Interviewer: The target is an SRPBCC family protein from Actinomycetota: MWYMKSVTVSIDVPQTPEQVYDFLDVMAHHERFTDHYLTDWRYSGPGRGIGSCATVTATLAGTKTDVTIEVVEADAPRRLVEHNVSAAGRRQAHGTYTISPTRTGGSLVSFTYAWTRAPLSERLLAPLVRATMQRANRTVMQRLATELARHASLPAPDRAASRAVPPLSAGVGRRPGNFRSSGPRRPPR

The starting design is a 63-residue minibinder: MKYLFKSAEELKRFALAIYKEAGGDFEATKEEFEEDADFLAANGFVDPKLAEESKKNVEKYVR

Where do they meet?

Designer: At the target's largely hydrophobic helical stretch from Leu120 to Val129, along with its loop residues Ala61, Gly62 and Pro119 and strand residues Thr63 and Arg90. The binder faces this site mainly with its first two helices. All structures and binding outcomes here are computed, not measured.

Interviewer: What comes of the first substitution in the binder, glutamate 31 to arginine?

Designer: It ranks far worse. Glu31, on helix 2, forms a salt bridge with target Arg90, and the variant has no reliable placement. Two facing positive charges plausibly repel. The starting design remains the parent, the best so far.

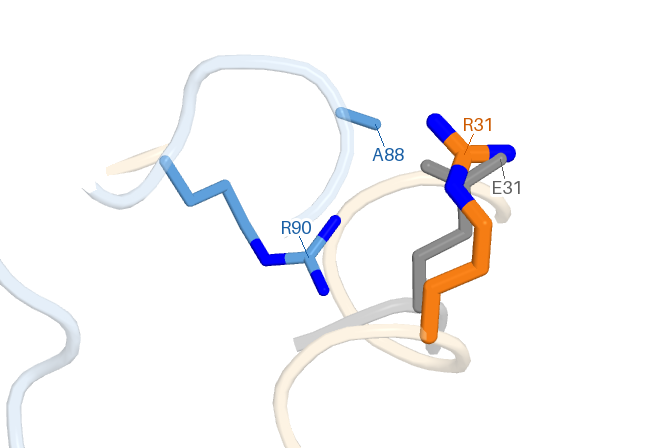
Glutamate 31 to arginine near target Ala88 and Arg90, with the old side chain gray, the new one orange and target residues blue. Only one of the repeated predictions is pictured each time, with dashes for its possible hydrogen bonds; a bond that most other predictions lack is treated as absent in the text.

Interviewer: And glutamate 32 to tyrosine with asparagine 43 to glutamine?

Designer: That pair ranks worse and is dropped. On helix 2, Tyr32 still rests against target Arg90 but loses Pro119 and the hydrogen bond to Leu120's backbone. Gln43 keeps the hydrogen bond to target Ala61's backbone, though not the packing there. Neither substitution can be blamed separately.

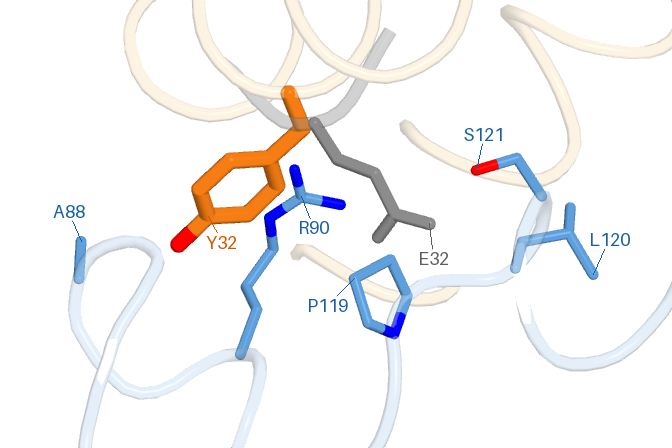
Glutamate 32 to tyrosine, with target Ala88, Arg90, Pro119, Leu120 and Ser121.

Interviewer: What about alanine 41 to valine?

Designer: It is predicted to bind more tightly and becomes the parent. Neither side chain at this helix 2 position makes lasting target contact, but binder Leu4 now reaches target Leu125, so the benefit may be indirect.

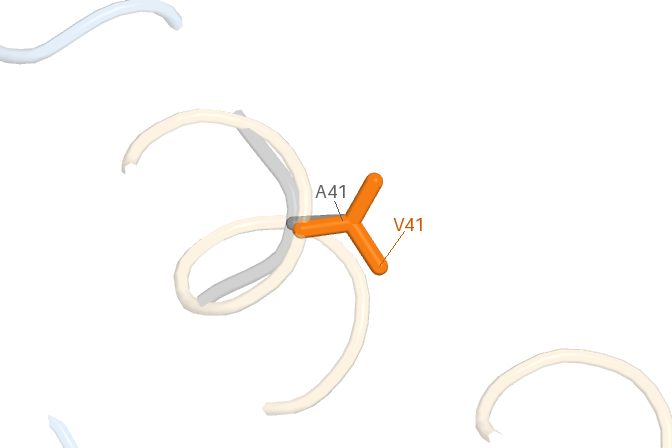
Alanine 41 to valine, with no target residue near enough to draw.

Interviewer: How does glutamate 32 to tyrosine fare alone on this parent?

Designer: It ranks worse, so Glu32 stays. The contacts with target Pro119 and Leu120's backbone disappear again, as do the binder's salt bridges from Glu31 to target Arg90 and Glu35 to target Arg91. The ring's packing against Arg90 apparently doesn't compensate.

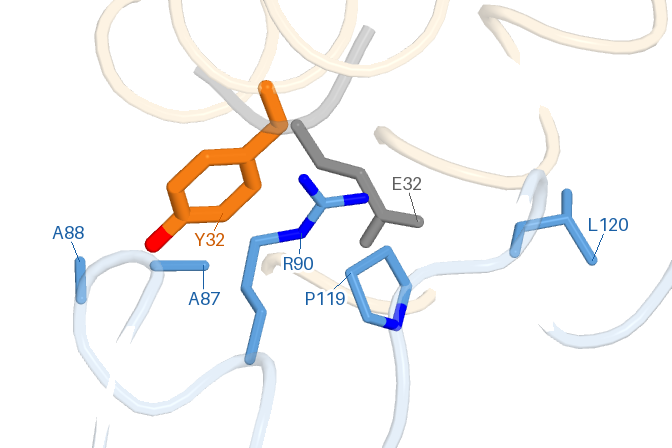
Glutamate 32 to tyrosine beside target Ala87, Ala88, Arg90, Pro119 and Leu120.

Interviewer: And alanine 17 to aspartate?

Designer: The ranking is about level, and the parent stands. Either side chain on helix 1 only grazes target Leu120, which may be why a charge is tolerated.

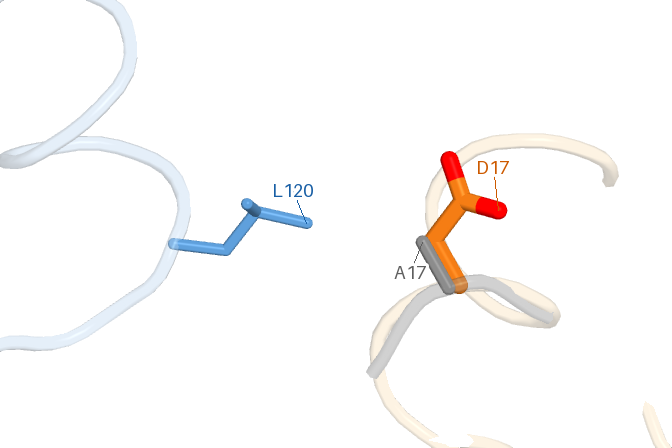
Alanine 17 to aspartate near target Leu120.

Interviewer: What happens with glutamate 32 to tyrosine plus alanine 42 to valine?

Designer: This ranks better, and both carry forward. Val42, on helix 2, sits against target Gly62 as alanine does. Binder Asp36 gains a salt bridge to target Arg90 while Glu31 loses its own, and binder Leu40 reaches target Leu125. Since Tyr32 alone hurts this same parent, valine makes the difference, perhaps by filling space beside the glycine.

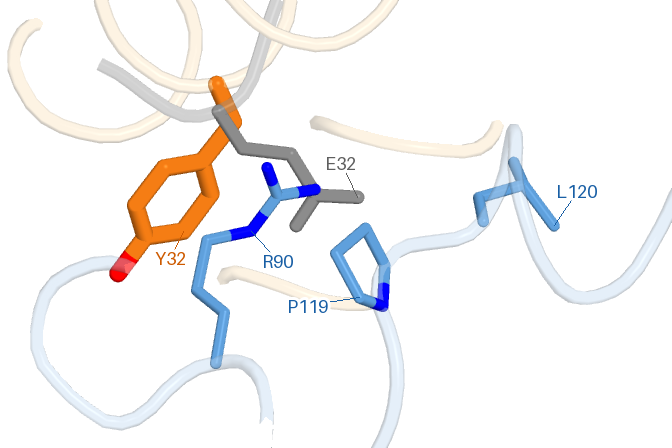
Glutamate 32 to tyrosine, with target Arg90, Pro119 and Leu120.

Interviewer: Next come phenylalanine 14 to leucine, alanine 15 to methionine and glutamate 21 to alanine.

Designer: Together they rank far worse, leaving the binding arrangement uncertain. In the parent's helix 1, Phe14 covers target Leu120, Ser121 and Leu124, Glu21 pairs with target Arg123, and Ala15 has no stable contact. Lost packing or lost charge pairing could be responsible. None is kept.

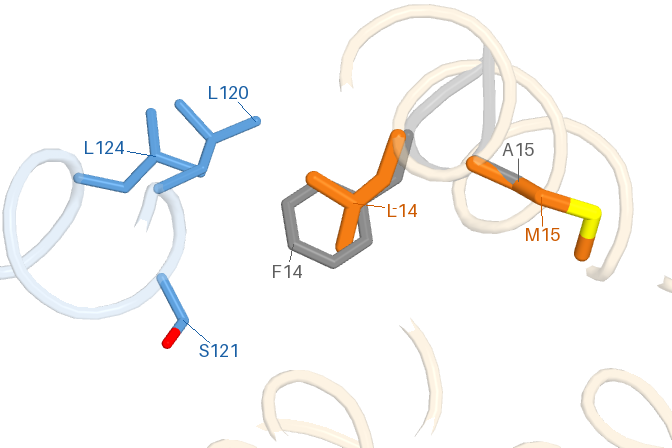
Phenylalanine 14 to leucine and alanine 15 to methionine, overlaid on the parent's pose by target Leu120, Ser121 and Leu124.

Interviewer: What does valine 42 to leucine do?

Designer: The variant is predicted to bind far more weakly, so valine stays. Leucine still touches target Gly62, but binder Asn43 loses its hydrogen bond to target Ala61. There seems to be room for valine against this loop, while a longer side chain disturbs its neighbor.

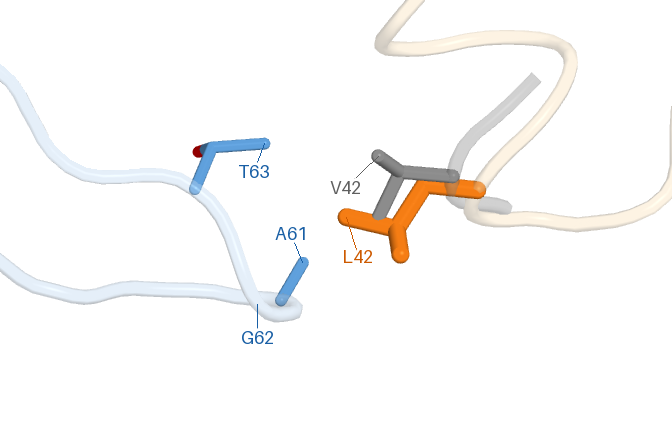
Valine 42 to leucine beside target Ala61, Gly62 and Thr63.

Interviewer: And isoleucine 18 to threonine with lysine 60 to arginine?

Designer: They rank far worse and are discarded, with no dependable complex predicted. Ile18 on helix 1 only brushes target Leu120, and Lys60 on helix 3 has no lasting target contact, so the contacts don't explain this.

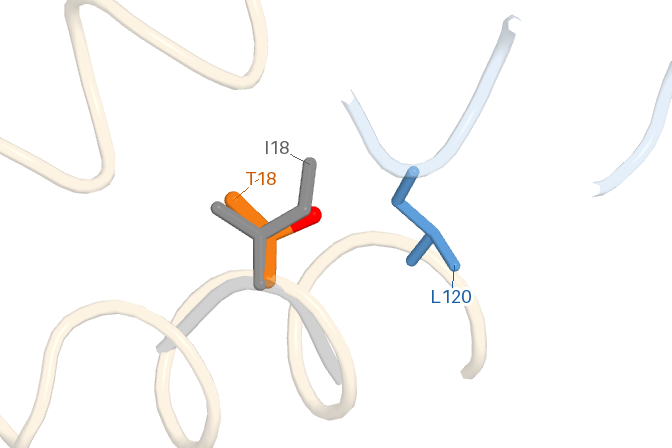
Isoleucine 18 to threonine near target Leu120.

Interviewer: How about asparagine 43 to glutamine alone?

Designer: It ranks about the same and isn't adopted. The longer amide preserves the hydrogen bond to target Ala61 and the packing on Leu128, adding Leu125 without evident benefit.

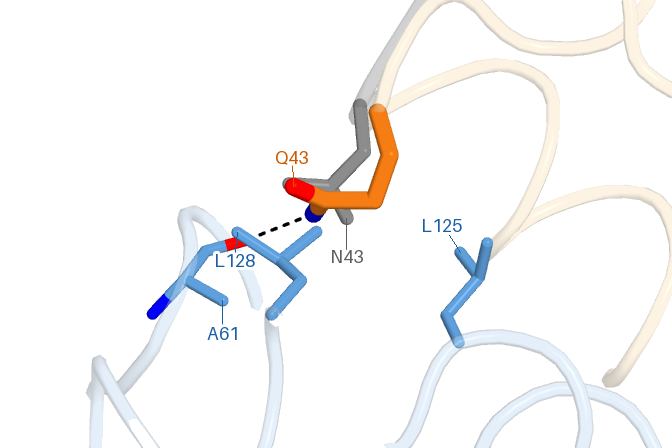
Asparagine 43 to glutamine, with target Ala61, Leu125 and Leu128.

Interviewer: And phenylalanine 14 to leucine alone?

Designer: That ranks far worse, and the binder can't be placed with confidence. Leucine is hydrophobic too, but probably can't span target Leu120, Ser121 and Leu124 as the broad aromatic ring does. Phe14 stays.

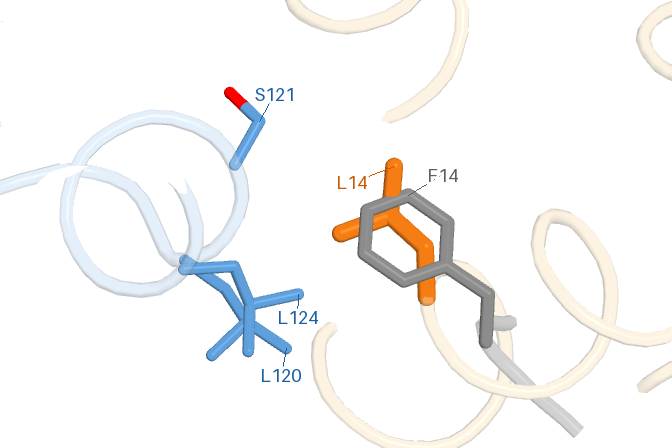
Phenylalanine 14 to leucine beside target Leu120, Ser121 and Leu124.

Interviewer: The next round combines aspartate 36 to threonine and phenylalanine 39 to glutamine.

Designer: It ranks far worse, with no trustworthy fit, and the parent holds. On helix 2, Asp36 pairs with target Arg90 and hydrogen-bonds to Ser121's backbone, while Phe39 lies across target Ser121, Glu122 and Leu125. Removing either the charge or the ring could be costly.

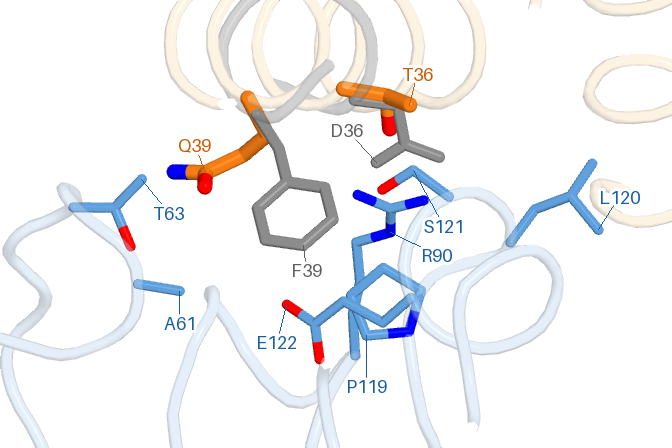
Aspartate 36 to threonine and phenylalanine 39 to glutamine, overlaid on the parent's pose near target Arg90, Ser121 and Glu122.

Interviewer: What about alanine 17 to tryptophan with aspartate 36 to tyrosine?

Designer: These also rank far worse and are dropped. Their placement is unresolved, but tyrosine cannot reproduce Asp36's salt bridge with target Arg90, and tryptophan might crowd target Leu120. The effects can't be separated.

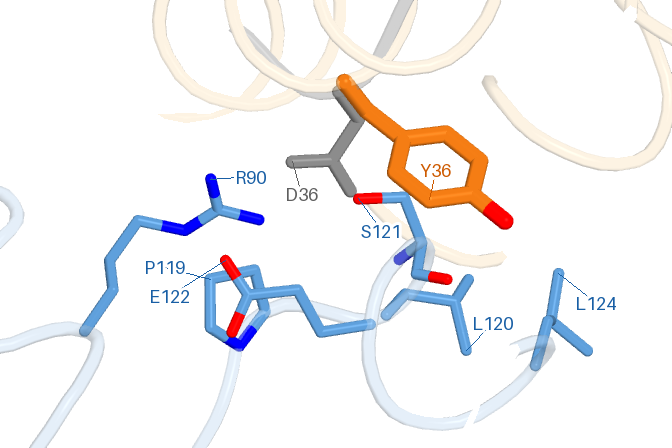
Aspartate 36 to tyrosine, overlaid on the parent's pose near target Arg90, Leu120 and Ser121.

Interviewer: How does phenylalanine 45 to aspartate fare?

Designer: It is predicted to bind far more weakly, with no convincing docking, and is set aside. Phe45, in a binder loop, leans on target Leu125, and a carboxylate probably suits that greasy surface poorly.

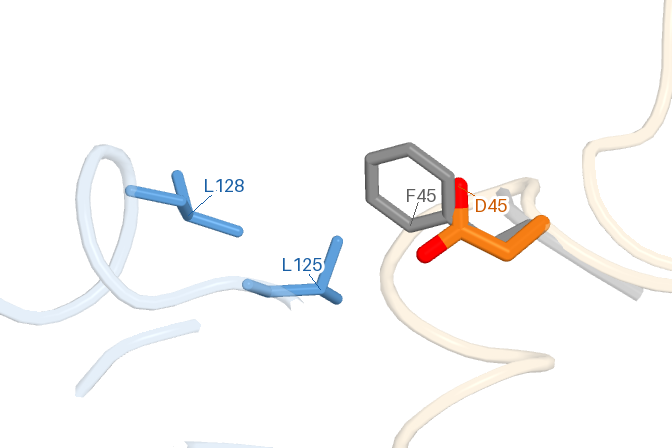
Phenylalanine 45 to aspartate, overlaid on the parent's pose by target Leu125 and Leu128.

Interviewer: And phenylalanine 45 to alanine?

Designer: This one ranks better and becomes the parent. Alanine still touches target Leu125, so the ring is dispensable, and aspartate's problem is probably its charge. The contacts don't show why alanine beats phenylalanine.

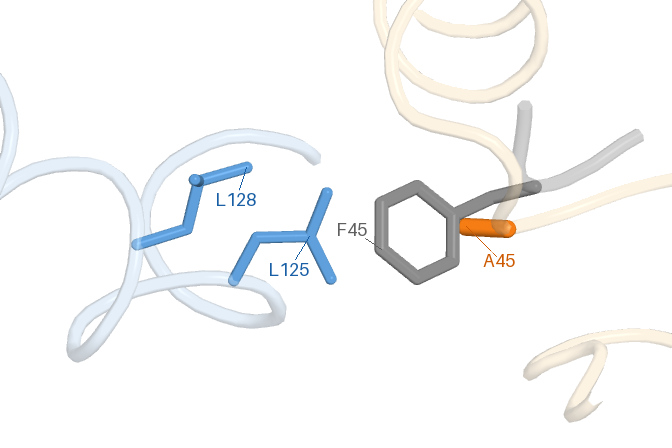
Phenylalanine 45 to alanine beside target Leu125 and Leu128.

Interviewer: What follows from glutamate 21 to alanine with phenylalanine 39 to tyrosine?

Designer: The pair ranks far worse and isn't kept, and no clear binding arrangement emerges. Alanine removes the salt bridge to target Arg123. Tyrosine adds a hydroxyl where Phe39 nestles among target Ser121, Glu122, Leu125 and Val129. Either could be at fault.

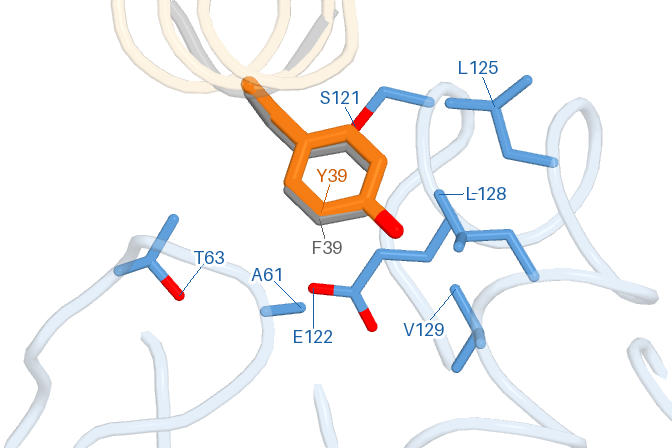
Phenylalanine 39 to tyrosine, overlaid on the parent's pose among target Ser121, Glu122, Leu125 and Val129.

Interviewer: And tyrosine 3 to lysine, glutamate 31 to arginine and asparagine 43 to glutamine together?

Designer: The combination is predicted to bind more tightly, and all three carry forward, though none earns individual credit. Lys3, in a loop, and Arg31 make no persistent target contact. Gln43 keeps its bond to target Ala61 and picks up Leu125 as binder Ala45 releases it. Unlike in the first round, the parent's Glu31 has no salt bridge to lose, which may be why arginine is now tolerated.

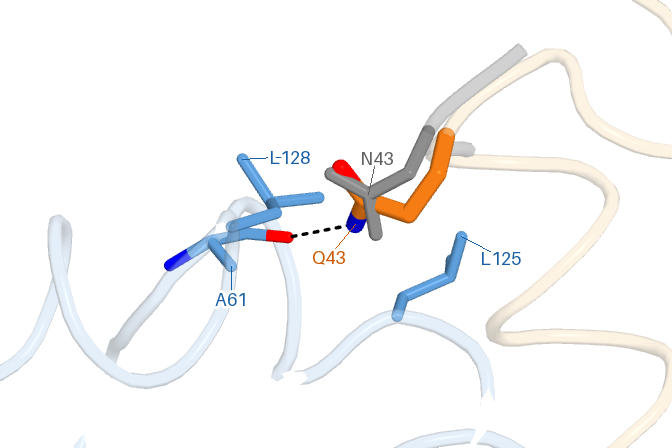
Asparagine 43 to glutamine near target Ala61, Leu125 and Leu128.

Interviewer: What about phenylalanine 26 to tyrosine?

Designer: The ranking is essentially unchanged, so the parent stays. Neither ring at this helix 2 position engages the target steadily.

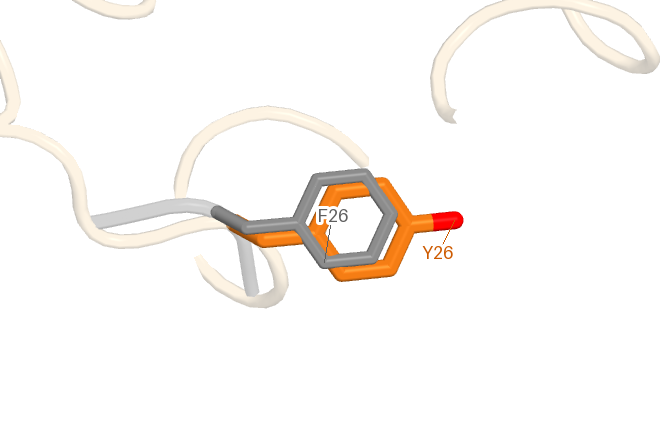
Phenylalanine 26 to tyrosine, with no target residue near enough to draw.

Interviewer: Which design is best overall?

Designer: The one carrying Lys3, Arg31, Tyr32, Val41, Val42, Gln43 and Ala45. It ranks far better than the start and has a confidently predicted interface. Its sequence is: MKKLFKSAEELKRFALAIYKEAGGDFEATKRYFEEDADFLVVQGAVDPKLAEESKKNVEKYVR

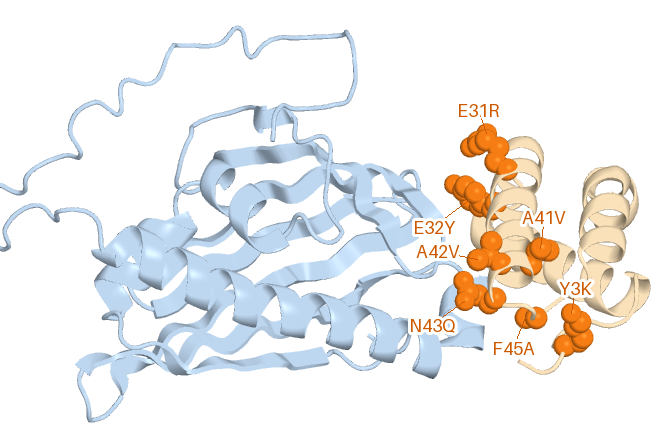
The final complex, with the target pale blue, the binder pale orange and side chains that differ from the start as orange spheres.

Interviewer: So what does this target want from a binder?

Designer: The predictions favor hydrophobic cover for the target helix, edged with polar contacts. Binder Phe14 covers target Leu120 and Leu124, while binder Phe39, Leu40 and the N-terminal loop gather around target Leu125. Acidic side chains at binder positions 35 and 36 meet target Arg90, with Asp36 also hydrogen-bonding to target Ser121, and binder Glu21 meets target Arg123. The case for Phe14 is direct, whereas positions 21, 36 and 39 change only in combinations, and 35 and 40 never change.

Elsewhere on the binder, they favor valine at 41, a compact valine at 42 against target Gly62, and alanine at 45. Either amide at 43 reaches target Ala61's backbone. They disfavor leucine at 14 or 42, aspartate at 45, tyrosine at 32 without Val42, and a charge reversal at 31 while that residue pairs with target Arg90.